Mutational analysis of a minibinder against phosphopantetheine adenylyltransferase

A phenylalanine on a β-strand marked the site studied on the target, phosphopantetheine adenylyltransferase from Spirochaetaceae. The starting design, a minibinder of 67 residues, laid two helices across this ring and its surroundings. All structures were computed, and each outcome came from comparing predicted interfaces rather than from measurement.

Target sequence: MIKVVFPGSFDPPTKGHLDIIRRCSRIFDSVTVLIAEHPTKKGMFTINERLELLNEMIKDFSNVSVDYYDGLVVKYAEHNEISVIVRGLRNNSDYQYEYELDMANKVASNSIETFFINATPGMVSIKSSLVKELFGYSVDVSSFVTPNVYEAMKRRQ

Starting binder sequence: MSEKEEIVEKFSERVEKATKTMIEIVERILEKAKTSEEPEEFLQEVQNALQSFAKQYAADLKFFLSQ

In silico complex, binder last:
């Protein structure tokens, strides 16, 4: 049995996140989508709003759940008997930052391993921060997010 | 033990753990491929896993060499 956690801000959740979630759900026995963020950090959506958006996105996956944690992801993983942290890589330019995070995780725990998933071609280019930036410039971002997320973004205008 | 010997030993431990995890994941993907009506999608996930761990090993090495 391989249980995995997919951490992120998910602010907003994107179709790129959904692609990773779907691929992991086919490989692993359980997938936890984890909002890993300090509760005082301001984002586009509150933690509760993100939980709701993610739960709608994953409703048809029988082995996927959503949770929130204010702390080190490796400690969440240890407490929940999760052996693998999944992280998405968009292209080659992000390896240095992701590597530094992985090193910090491994200093904090030597029982947890990181599995990097390359983005599916055609989904490689869009972070949540870029979706937010484009939306702020009135660019149509509806192709990067699910309909429920897009409607939620429009209501915040 | 010298600082250089300690760095090599820490890197070796890192590679050993990552490799055990990689093998477990690849074996799991191959198990899924054997029972799937779409085995090519799972074989593409094997390719992804191997490429991602190869890049991870290279990044680990670069980090240790910069110490």
């Amino acid at each position: 049995m391989i249980k995995v956690v997919f951490p992120g801000s998910f602010d907003p959740p994107t179709k790129g996140h959904l692609d990773i979630i779907r691929r992991c759900s086919r490989i692993f026995d359980s997938v936890t989508v984890l909002i890993a963020e300090h509760p005082t950090k301001k984002g586009m959506f509150t933690i509760n709003e993100r939980l709701e958006l993610l739960n709608e996105m994953i409703k048809d996956f029988s082995n996927v759940s959503v949770d929130y944690y204010d702390g080190l992801v490796v400690k969440y993983a240890e407490h929940n008997e999760i052996s693998v942290i999944v992280r998405g890589l968009r292209n080659n330019s992000d390896y240095q930052y992701e590597y530094e995070l992985d090193m910090a995780n491994k200093v904090a725990s030597n029982s947890i391993e990181t599995f990097f998933i390359n983005a599916t071609p055609g989904m490689v280019s869009i972070k949540s921060s870029l979706v937010k930036e484009l939306f702020g410039y009135s660019v149509d971002v509806s192709s990067f997010v699910t309909p429920n997320v897009y409607e939620a973004m429009k209501r915040r205008q | 033990m010298s600082e250089k010997e300690e760095i090599v030993e820490k890197f070796s431990e890192r590679v050993e753990k990552a490799t055990k995890t990689m093998i477990e994941i690849v074996e799991r993907i191959l198990e899924k491929a054997k029972t799937s009506e779409e085995p090519e999608e799972f074989l593409q996930e094997v390719q992804n896993a191997l490429q991602s761990f190869a890049k991870q090993y290279a990044a680990d090495l670069k980090f240790f060499l910069s110490q």

The phenylalanine, target F115, met binder I25 from the first helix and A49 and F53 from the second. Each candidate was made from the best design so far, termed the reference, and compared with it.

With K55R/A59Q, the binder was predicted to rank above the starting design. Both positions lay in the second helix and kept their partners, target Y95 for residue 55 and target Y99 for residue 59, while binder K17 lost its hold on target N110. Arginine and glutamine may have covered the tyrosine rings more fully, but the contacts did not explain the gain, and neither mutation was tested alone. The candidate became the reference.

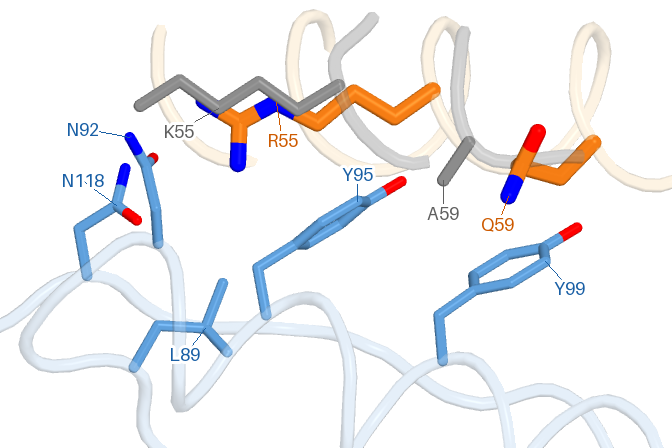
K55R/A59Q is shown near target N92, Y95 and Y99, with old side chains in gray, new ones in orange and target residues in blue. Only one of the repeated predictions is pictured each time, with dashes for its possible hydrogen bonds; some don't hold up in repeat predictions, and the text doesn't count them.

Modelled binding after A18V/S52N was better than that of the reference. Valine at 18, in the first helix, only grazed target E113, as alanine had. Asparagine at 52, in the second, retained serine's contact with target F116 and the hydrogen bond to its backbone, and added a hydrogen bond to target N118. Binder I25, K32 and N48 also gained contact with target V84, I27 and N118, respectively. The longer reach of the amide was a plausible contributor, though not an isolated one. Both mutations were carried forward.

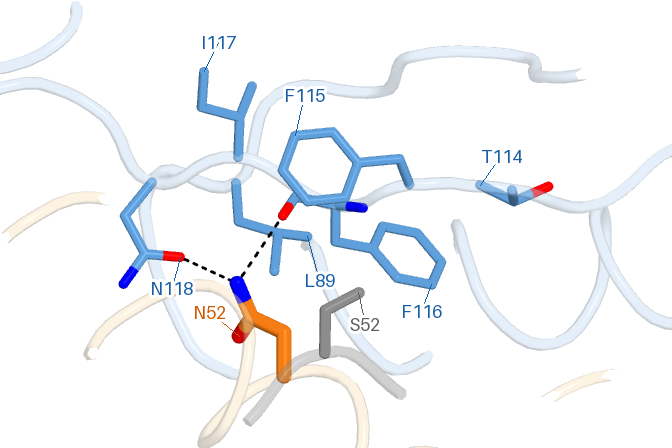
S52N is shown beside target F115, F116, I117 and N118.

Relative to the reference, T21V was expected to bind about the same. This first-helix residue rested against target E113 with or without its hydroxyl, suggesting that the polar group added little. Binder R28 lost a hydrogen bond to the backbone of target I27 at no evident cost. Threonine was retained.

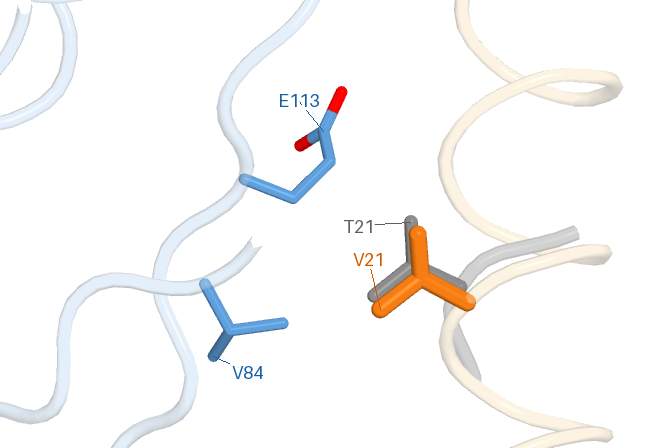
T21V is shown with target V84 and E113.

V18R, applied to the reference, yielded a tighter predicted binder. Where valine had scarcely reached target E113, arginine lay against it and formed salt bridges with both it and target D102. Binder Q56 also gained contact with target F116 and a hydrogen bond to the backbone of target T114. As the sole mutation, V18R accounted for the gain, probably because a long, positively charged side chain could span the gap to the acidic pair. This candidate became the reference.

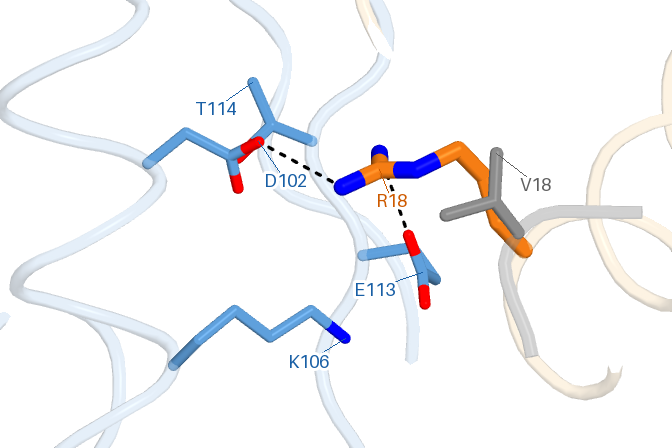
V18R is shown among target D102, K106, E113 and T114.

With M22Q/Q56M applied, computed binding was roughly maintained. In the second helix, methionine at 56 stayed against target F116 but gave up glutamine's packing against target Y95 and its hydrogen bond to the backbone of target T114. Position 22 in the first helix, previously without a steady partner, now bonded to that backbone through its glutamine, so one change may have offset the other. Binder F53 lost contact with target F115. Neither mutation was adopted.

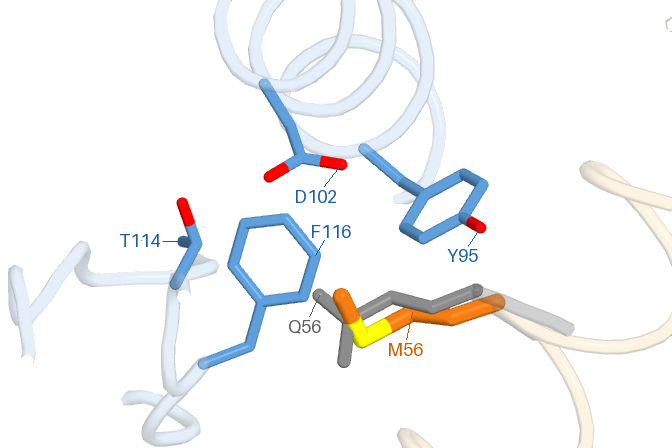
Q56M is shown with target Y95, D102, T114 and F116.

R55M/F63H left the binder about as potent as the reference in predicted binding. Methionine still leaned on target Y95, although the hydrogen bond from the binder backbone at 55 disappeared, and histidine took phenylalanine's place against target M103. These second-helix positions appeared to accept different chemistries, and the reference stood.

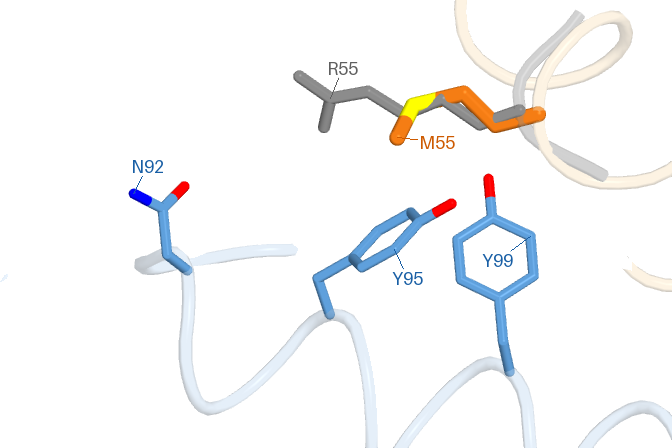
R55M is shown near target N92, Y95 and Y99.

With E24M/R28Y, the binder ranked below the reference in predicted binding. Both first-helix residues still touched target I2. Tyrosine at 28 spread over target I27, F28 and D29 and hydrogen-bonded to D29, but lacked arginine's salt bridge to that aspartate and its bond to the I27 backbone. Binder N48 gained a bond to the backbone of target N118. The added contacts may have been a poor exchange for the charge pair, although E24M could also have contributed. The candidate was discarded.

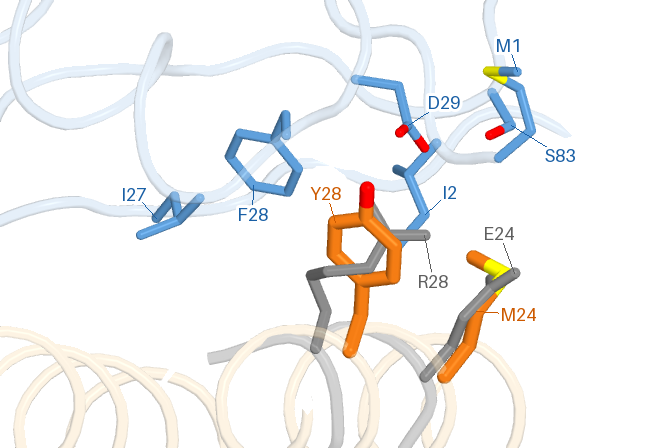
E24M/R28Y is shown with target I2, I27, F28 and D29.

Computed binding after V26I/E37D was on par with that of the reference. Neither position 26 in the first helix nor position 37 in the loop made steady contact with the target before or after these conservative changes. Binder R18 ceased to lie closely against target E113 but kept its salt bridges. The reference was unchanged.

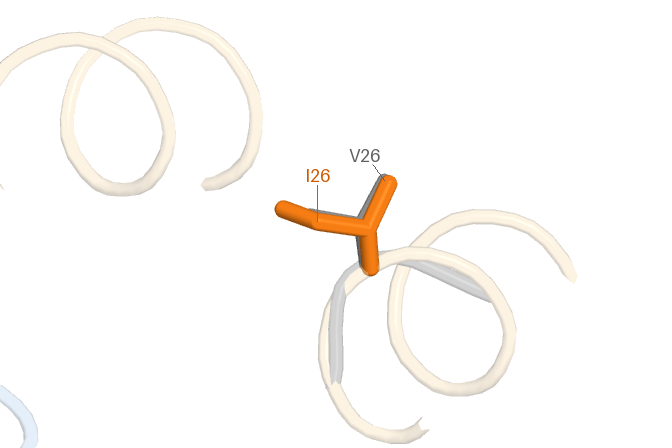
V26I is shown with no target residue close enough to be drawn.

Relative to the reference, Q56M/F63N was predicted to bind much the same. Methionine at 56 retained only target F116, losing target Y95 and T114, while asparagine at 63 traded contact with target M103 for a hydrogen bond to target Y99. Binder Q59 also lost part of its engagement with the two tyrosines. Either the new bond compensated or the lost interactions mattered little; the bond to T114 seemed dispensable even without a glutamine at binder position 22. The pair was not kept.

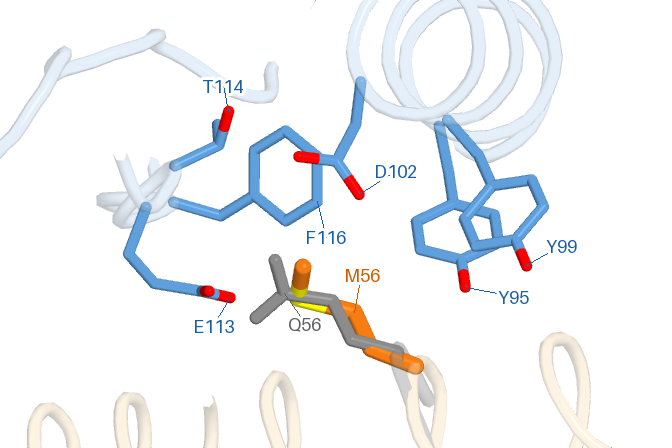
Q56M is shown among target Y95, Y99, T114 and F116.

R18D/A49V yielded a far looser binder in the prediction. Aspartate at 18 removed the salt bridges to target D102 and E113 and placed a negative charge near E113. Valine at 49 still met target F115, but binder F53 lost that ring, and binder I25 and R28 lost target V84 and I2, respectively. Charge repulsion and crowding by the branched valine were both plausible causes, and their shares could not be separated. The candidate was rejected.

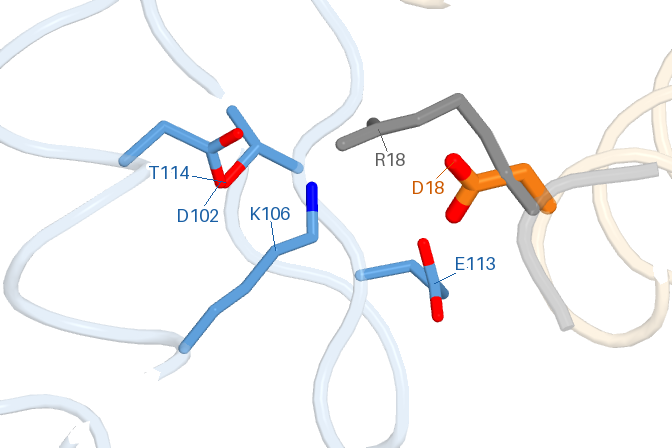
R18D is shown among target D102, K106, E113 and T114.

With A49R/Q59D applied, modelled binding was greatly reduced. Aspartate at 59 preserved glutamine's contacts with target Y95 and Y99 and added a hydrogen bond to Y95, although the backbone of binder Q56 lost its own. Arginine at 49 set a long, charged side chain against target F115, and binder I25 and F53 again parted from target V84 and F115. The recurrence suggested that position 49 had little room beyond a methyl group, though neither enlargement was tested alone. The reference was retained.

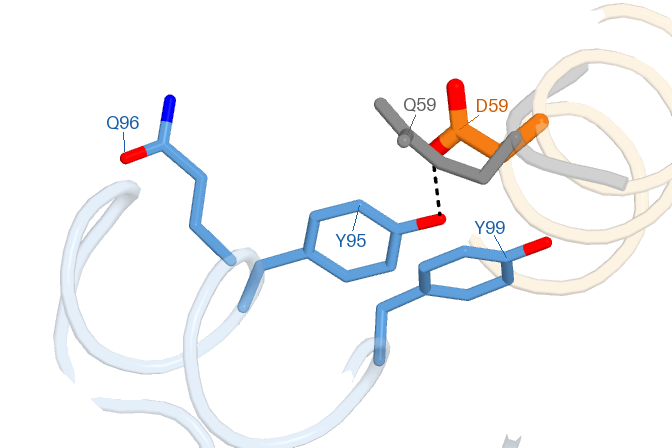
Q59D is shown beside target Y95, Q96 and Y99.

I29R was predicted to render the binder far less potent at binding the target. Isoleucine at this first-helix position had rested on target I27. Arginine touched both I27 and target F115, but binder A49 lost F115, binder E45 lost I27, and binder I25 lost target V84. A charge pushed into this nonpolar patch would be costly to strip of water, and its bulk probably displaced its neighbours. Isoleucine stayed.

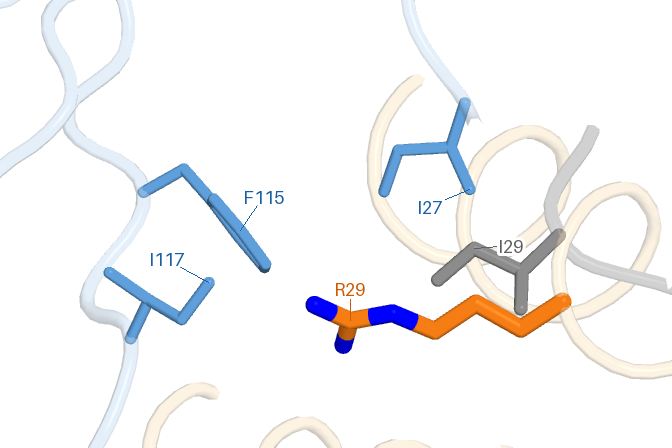
I29R is shown with target I27, F115 and I117.

With N52T/F53W, the design was expected to rank below the reference as a binder. Threonine remained against target F116 but lacked asparagine's hydrogen bonds to the F116 backbone and to target N118. Tryptophan, despite its size, made no steady target contact where phenylalanine had met target F115. Binder N48 picked up contacts with target F116 and I117, among other shifts, yet these apparently did not make up for the losses along the strand. Either mutation could have been responsible, and both were dropped.

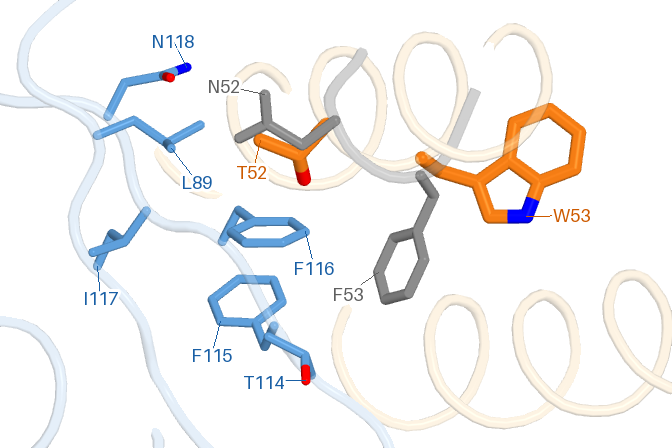
N52T/F53W is shown along target T114, F115, F116, I117 and N118.

Predicted binding after Q56E/F63I was worse than that of the reference. Glutamate at 56 lost the hydrogen bond to the backbone of target T114 and brought a negative charge close to target D102 and E113. Isoleucine at 63 kept target M103 and also reached target Y99. Because other candidates had tolerated methionine at 56 and varied residues at 63, repulsion by the acidic pair was the likelier explanation, though unproven. The candidate was set aside.

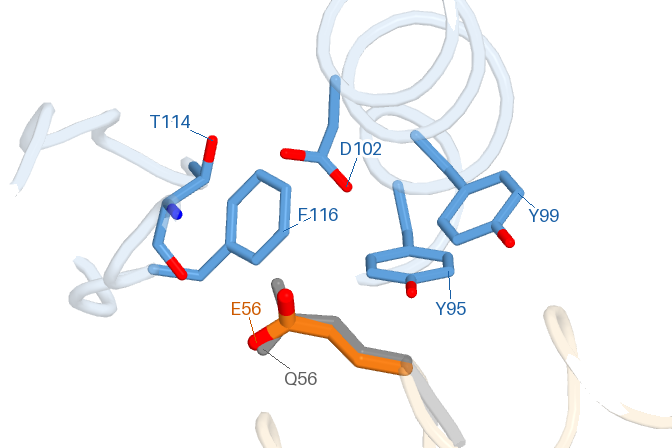
Q56E is shown among target Y95, Y99, D102, T114 and F116.

Relative to the reference, E38D was computed to bind about equally well. This loop residue had no lasting target partner in either form, and its charge was conserved. The backbone of binder R55 lost its hydrogen bond to target Y95, again without apparent penalty. The mutation was not carried forward.

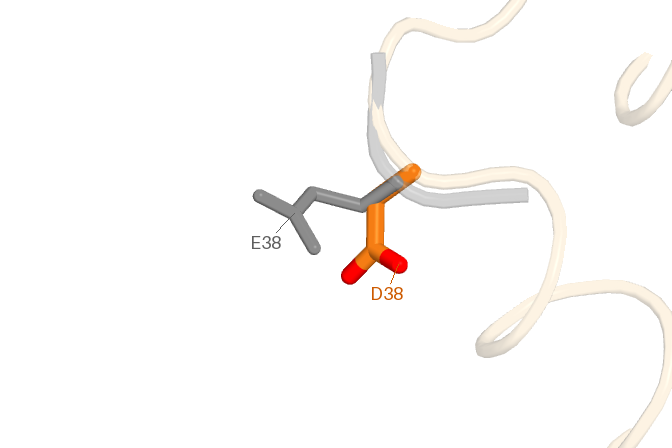
E38D is shown with no target residue near enough to appear.

R14L yielded a binder modelled as roughly equivalent to the reference. Leucine lay against target K106 from the first helix, as arginine had. That contact presumably relied on the hydrocarbon parts of the side chains, since removing the positive charge made no clear difference. Arginine was kept.

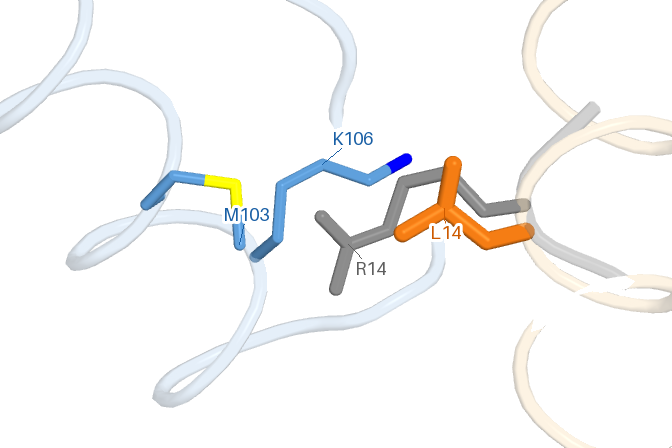
R14L is shown near target M103 and K106.

With K17D applied, binding was predicted to be essentially maintained. Both residues only brushed target N110 and E113 from the first helix, perhaps too lightly for the charge reversal to matter. Target F115 gained contact with binder M22 and lost it with binder F53. The reference stood.

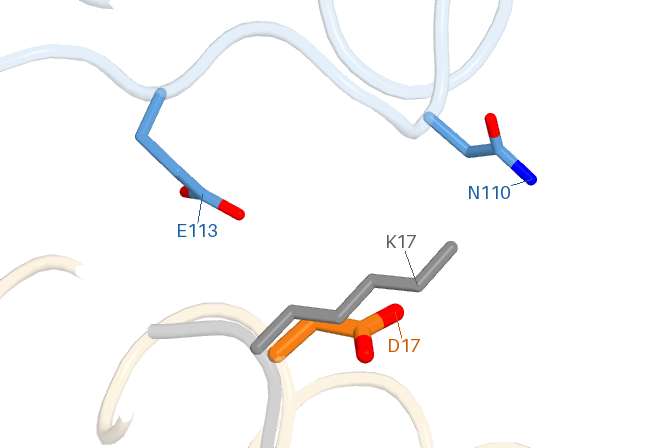
K17D is shown with target N110 and E113.

The best design overall was therefore the candidate produced by V18R. It carried A18R/S52N/K55R/A59Q relative to the start, ranked far above the start in predicted binding, and had a confidently modelled interface.

Final binder sequence: MSEKEEIVEKFSERVEKRTKTMIEIVERILEKAKTSEEPEEFLQEVQNALQNFARQYAQDLKFFLSQ

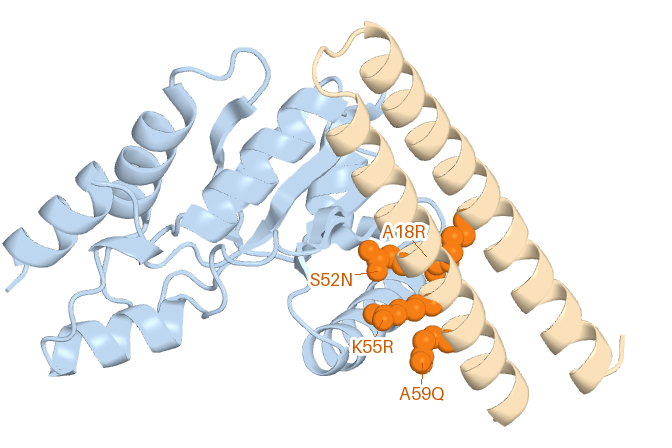
The whole final complex is shown with the target in pale blue, the binder in pale orange and the side chains of A18R/S52N/K55R/A59Q as orange spheres.

Taken together, the predictions favored a closely fitted nonpolar centre, with binder I25, I29, A49 and F53 covering target I27, F28, V84 and F115. Around it they favored complementary charge, most clearly arginine at 18 for target D102 and E113, and probably arginine at 28 for target D29. Binder E41 and E45 paired with target R26 and R23 but were never varied. Asparagine at 52, bonding to target F116 and N118, and arginine and glutamine at 55 and 59, over the target tyrosines, each belonged to a favorable pair of mutations. Binder positions 14, 17, 21, 26, 37 and 38 tolerated the changes tried, as did 55, 56 and 63 in some combinations.

The predictions disfavored arginine at binder position 29 and, on the evidence of paired mutations, larger residues at 49, acidic residues at 18 or 56, and threonine at 52 together with tryptophan at 53. The preferred binder kept extra bulk and charge away from target F115 and offered a long, positive side chain to the acidic pair nearby.